The target was a protein-tyrosine-phosphatase from Aerococcus, possibly a single domain of it: MIRICFVCLGNICRSPMAEALMRELVKKNHWERVVQVESAAISDWEIGNGVHPGSRQILEREGISWEDLISSPLTEDIIQEADLLIGMDDQNIADIKRLGADPKKVFRLMDFTDQGGIIDDPWYTGEFELTFEKVSQGIQGLCDYLKENYPQQLN

The starting design was a 68-residue minibinder: PEEPIRRFREALRAFMERMEPLLRLALAEGDEEKAERRFEEIELNTEYFREEYYEPFMRFLREHGLDQ

The site on the target comprised Ile12, a largely looped stretch from Trp45 to Arg56, and a mostly helical, aromatic-rich segment from Pro122 to Phe128. The binder faced it with two helices, and each round made one or two replacements in the current lead, the best binder so far. All structures and binding effects described here were computed, and would need experiments to confirm them.

Round 1 put histidine in place of Leu44 and tyrosine in place of Asn45, both on the second helix. The pair was predicted to be strongly affinity-lowering. Leu44 had rested against target Pro53 and Gln57, and Asn45 had hydrogen-bonded to target His52. The variant could not be placed reliably, and neither replacement could be blamed alone.

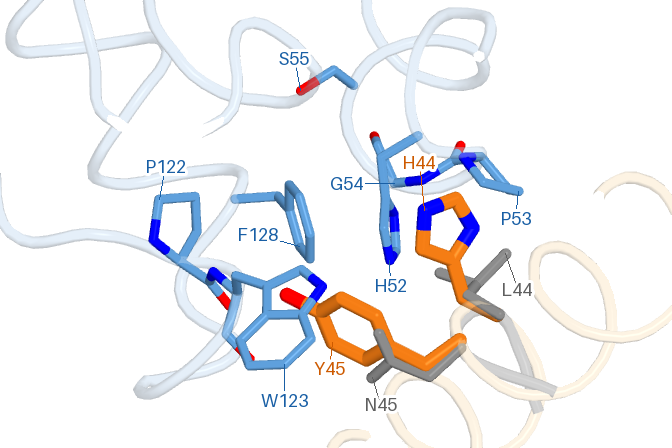
Histidine in place of Leu44 and tyrosine in place of Asn45, overlaid on the earlier pose near target His52 and Pro53, with old side chains gray, new ones orange and target residues blue. Each close-up shows one of several predicted models, with close polar atoms joined by dashes; a bond that most other predictions lack is treated as absent in the text.

Round 2 tried arginine in place of Tyr53, on the second helix. The modeled complex suggested tighter binding, and this became the current lead. Tyrosine's hydrogen bonds to target Glu46 and Asn49 gave way to one with the backbone of target Trp45, plausibly suiting a long, flexible donor. Binder Met19 and Leu22 also settled against target Trp123.

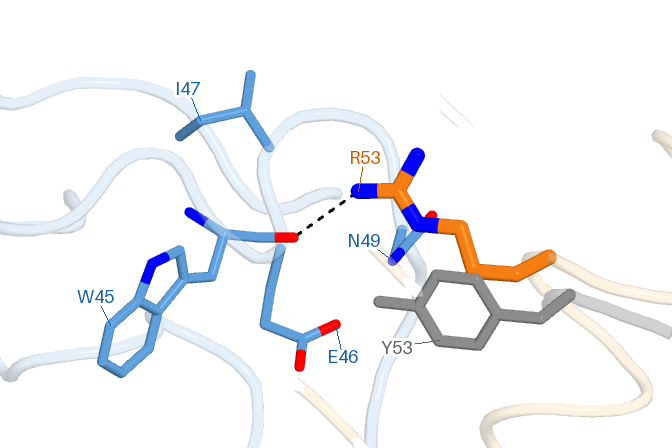
Arginine in place of Tyr53, with target Trp45, Glu46 and Asn49.

In round 3, glutamate in place of Pro21, on the first helix, was predicted to favor binding greatly and was carried forward. Proline had made no lasting contact, whereas glutamate lay against target Tyr124, which binder Leu25 and Arg38 now also reached. Proline cannot donate a backbone hydrogen bond, so a more regular helix may have mattered more than the new charge.

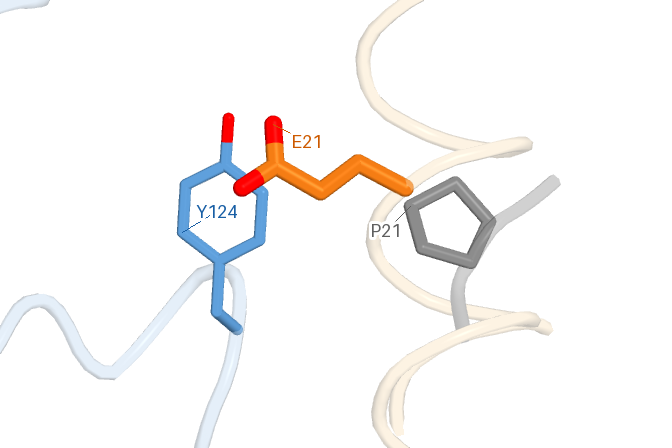
Glutamate in place of Pro21, with target Tyr124.

Round 4 compared histidine in place of Tyr48, on the second helix, with the current lead. Its predicted binding was far worse. Tyrosine had nestled among target Ile12, Asn49, Gly50, His52 and Pro53, hydrogen-bonding to the Gly50 backbone. A smaller ring may have filled that space poorly in this design, but no dependable structure emerged to show it.

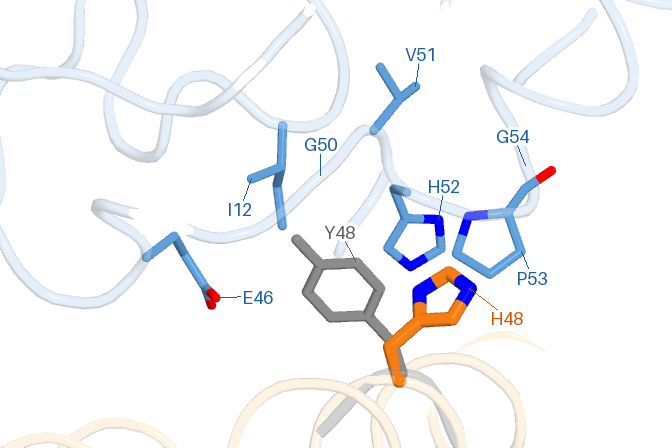
Histidine in place of Tyr48, overlaid on the earlier pose near target Ile12, Gly50 and His52.

Round 5 combined lysine in place of Arg18, on the first helix, with leucine in place of Tyr48. The variant was classed as sharply affinity-lowering in the prediction, and its position was uncertain. Arg18 had formed a salt bridge with target Glu46 and touched target Trp45, Trp123 and Tyr124. Lysine lacks arginine's flat tip, and leucine lacks tyrosine's ring and hydroxyl, so either could have contributed.

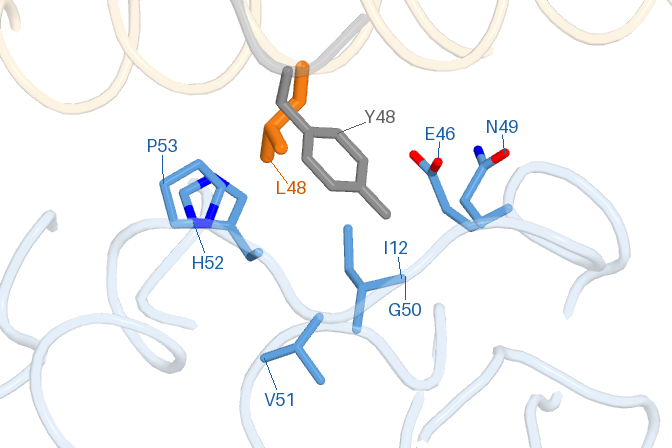
Leucine in place of Tyr48, overlaid on the earlier pose near target Ile12, Asn49 and Pro53.

Round 6 put glycine in place of Ala11, on the first helix. The model suggested essentially unchanged binding, and the current lead stayed. Alanine had only grazed target Trp45 and glycine made no stable contact, so there was apparently little to lose.

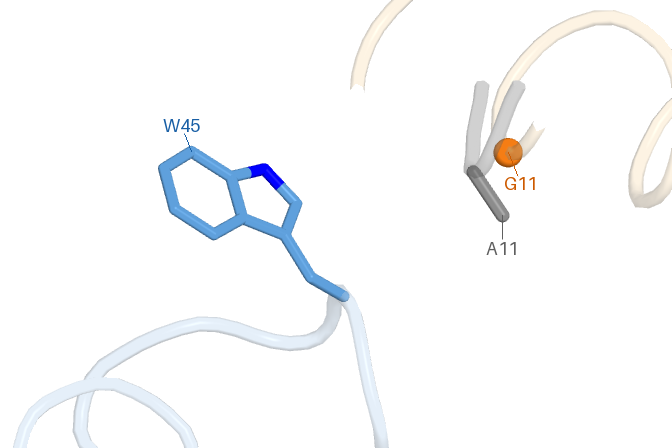
Glycine in place of Ala11, with target Trp45.

Round 7 paired isoleucine in place of Met19, on the first helix, with alanine in place of Glu41, on the second. Together they were predicted to favor binding, and both were kept. Isoleucine preserved methionine's contact with target Trp123. Alanine gave up a hydrogen bond to target His52 and merely brushed the surface, while binder Leu22 gained contact with target Trp123, and binder Leu44 with target Phe128. Removing a charge from aromatic surroundings may have helped, but neither replacement was tested alone.

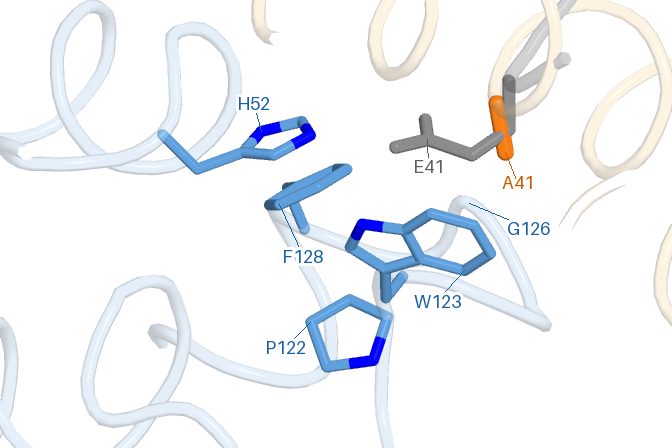
Alanine in place of Glu41, with target His52, Trp123 and Phe128.

Round 8 tested isoleucine in place of Ala41 with histidine in place of Tyr48. Computed binding was about equivalent, so neither was adopted. Isoleucine reached target Gly126 and Phe128, while histidine retained target Ile12, His52, Pro53 and the Gly50 hydrogen bond. The same histidine had fared badly in round 4, so its effect seemingly depended on binder positions 19 and 41, one or both.

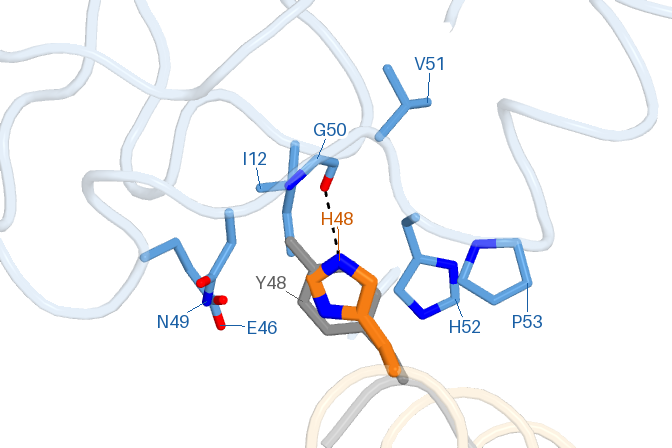
Histidine in place of Tyr48, with target Ile12, Gly50, His52 and Pro53.

Round 9 introduced phenylalanine in place of Leu44 and methionine in place of Asn45. This variant was predicted to be severely affinity-lowering and yielded no trustworthy complex. Leu44 had fitted against target His52, Pro53 and Phe128, and Asn45 had hydrogen-bonded to target His52 and Trp123. As in round 1, added bulk or lost hydrogen bonds could have been responsible.

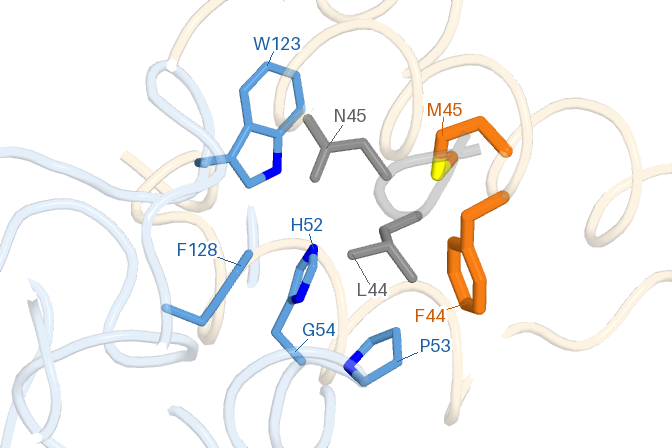
Phenylalanine in place of Leu44 and methionine in place of Asn45, overlaid on the earlier pose near target His52, Trp123 and Phe128.

Round 10 put tryptophan in place of Arg18 and, on the second helix, leucine in place of Arg38. The modeled complex suggested looser binding. Tryptophan still met target Trp45 and Trp123 but lost the salt bridge to target Glu46. Leucine still met target Thr125 but lost the hydrogen bond to the target's Tyr124 backbone. Either polar loss might have been costly.

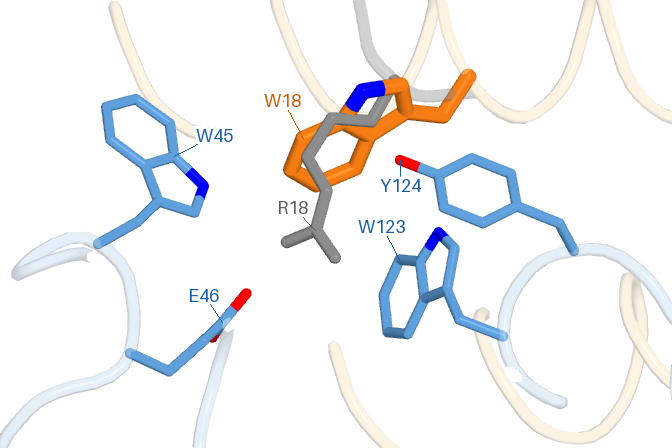
Tryptophan in place of Arg18, with target Trp45, Glu46 and Trp123.

In round 11, methionine in place of Glu52, on the second helix, had a neutral predicted influence on binding and was not kept. Both residues touched target Asn49, and methionine exchanged a backbone hydrogen bond with target Gly50 for packing there, apparently an even trade.

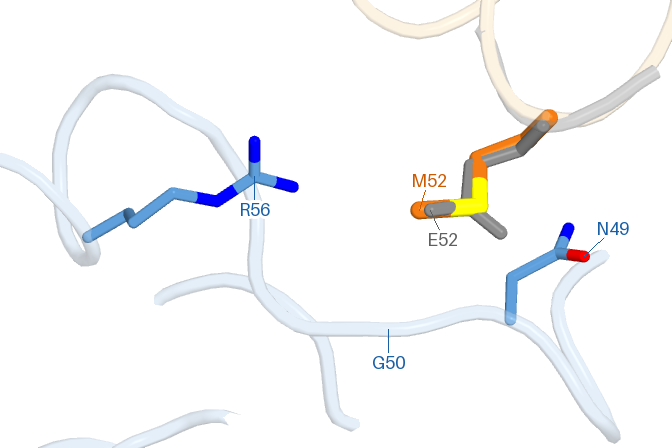
Methionine in place of Glu52, with target Asn49 and Gly50.

Round 12 weighed isoleucine in place of Arg37, on the second helix, against the current lead. Predicted binding was similar, and arginine stayed. Its salt bridge to target Glu127 gave way to contact with target Gly126. The bridge may have been worth little, as is common when water competes for the charges.

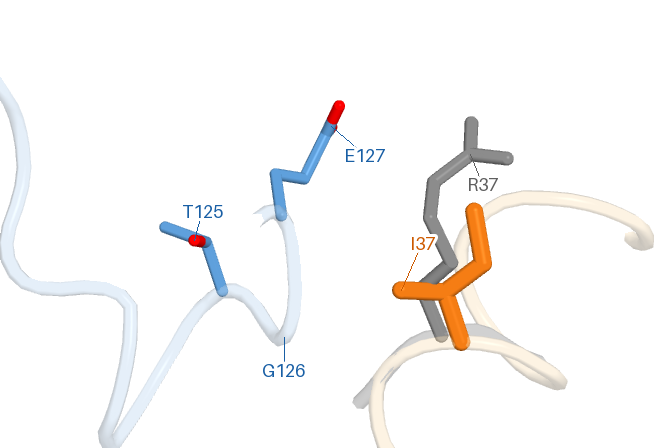
Isoleucine in place of Arg37, with target Gly126 and Glu127.

In round 13, glycine in place of Asn45 was computed to be strongly affinity-lowering. Asparagine had hydrogen-bonded to target His52 and to both the side chain and backbone of target Trp123, whereas glycine scarcely reached either residue. This single replacement suggested that the small amide mattered as a link between two parts of the site, although glycine may also have destabilized the helix.

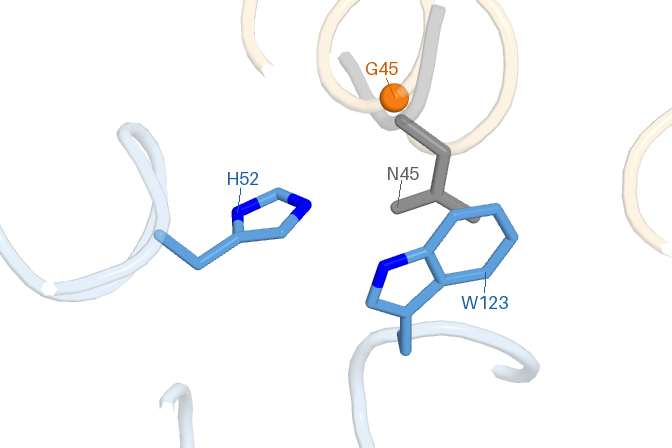
Glycine in place of Asn45, with target His52 and Trp123.

Round 14 tried phenylalanine in place of Arg18. The model pointed to weaker binding than the current lead's. The ring lay against target Trp123 and Tyr124 but could not pair with target Glu46. As in round 10, binder Phe15, Ile19 and Leu22 all lost contact with target Trp123, suggesting that an aromatic residue here also disturbed its neighbors' packing.

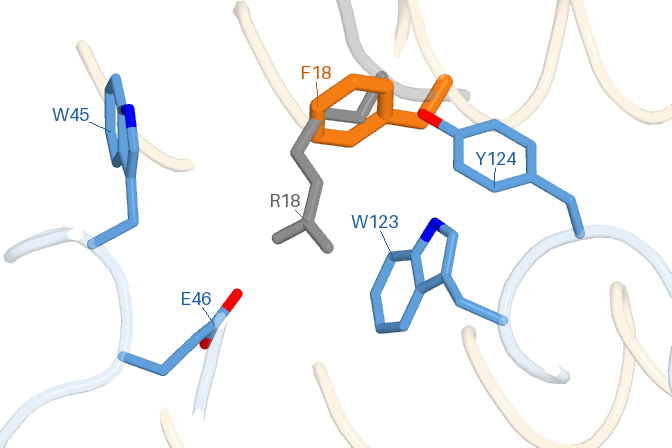
Phenylalanine in place of Arg18, with target Glu46, Trp123 and Tyr124.

In round 15, tyrosine in place of Arg38 was predicted to disfavor binding. Arginine had touched target Thr125 and hydrogen-bonded to the backbone of target Tyr124. Tyrosine only leaned on Tyr124, which apparently did not make up for those losses.

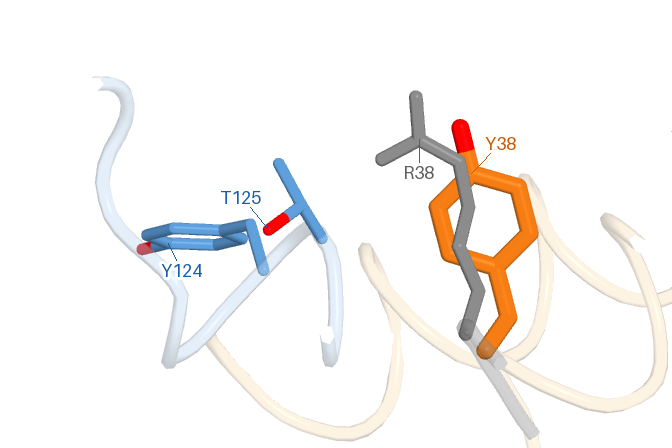
Tyrosine in place of Arg38, with target Tyr124 and Thr125.

Round 16 assessed alanine in place of Leu44. Computed binding was about the same, and leucine was retained. Alanine lost target Pro53 and Phe128 and only skimmed target His52. Leucine's packing therefore seemed dispensable, hinting that rounds 1 and 9 had suffered instead from crowding or from losing binder Asn45.

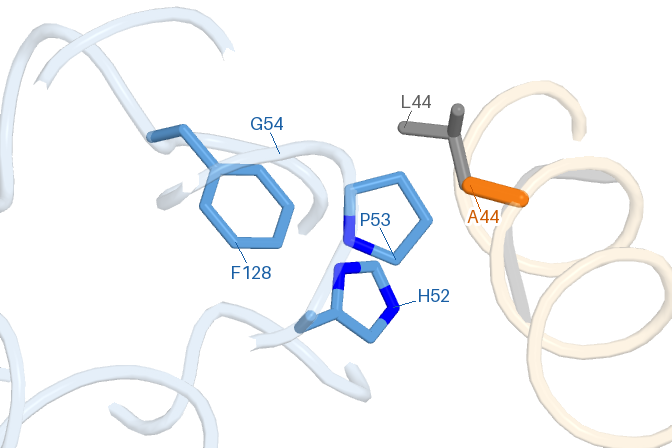
Alanine in place of Leu44, with target His52, Pro53 and Phe128.

In round 17, asparagine in place of Arg37 was predicted to be affinity-preserving, leaving the current lead unchanged. Asparagine touched target Gly126 and Glu127 without a salt bridge, supporting the inference from round 12 that this charge was optional.

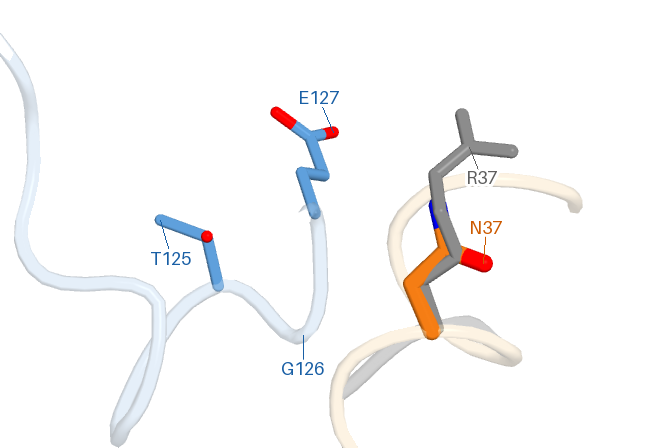
Asparagine in place of Arg37, with target Gly126 and Glu127.

The best design overall came from round 7, carried Ile19, Glu21, Ala41 and Arg53, and was predicted to bind far better than the start. Its sequence was: PEEPIRRFREALRAFMERIEELLRLALAEGDEEKAERRFEAIELNTEYFREERYEPFMRFLREHGLDQ

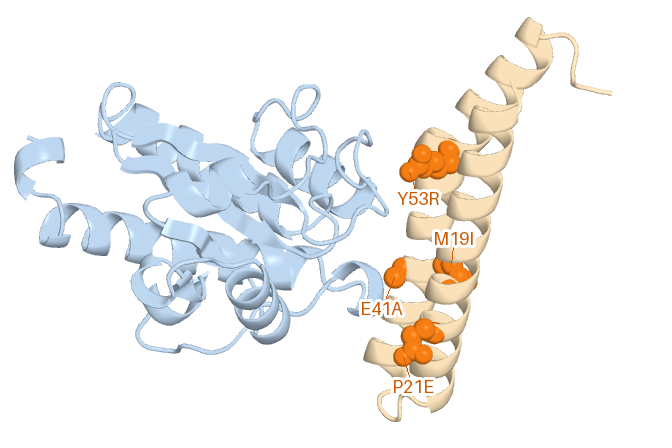
The whole final complex, with the target pale blue, the binder pale orange and the side chains that differ from the start as orange spheres.

Taken together, the predictions favored a binder with well-placed polar groups amid hydrophobic packing. They preferred Asn45 linking target His52 and Trp123, Arg18 pairing with target Glu46, and Arg38 and Arg53 reaching the target backbone at Tyr124 and Trp45, respectively. Binder Phe15, Ile19, Leu22 and Leu25 supplied the nonpolar cover for target Trp123 and Tyr124. Tyrosine was the safest choice at binder position 48, with histidine tolerated in only one setting, and an uncharged residue at 41 did well alongside Ile19.

The predictions argued against proline at binder position 21, aromatic rings at 18 or 38, glycine at 45, and larger residues at 44 and 45 together. Binder positions 11, 37 and 52 accepted the replacements tried, and position 44 could shrink to alanine with little change in expected binding.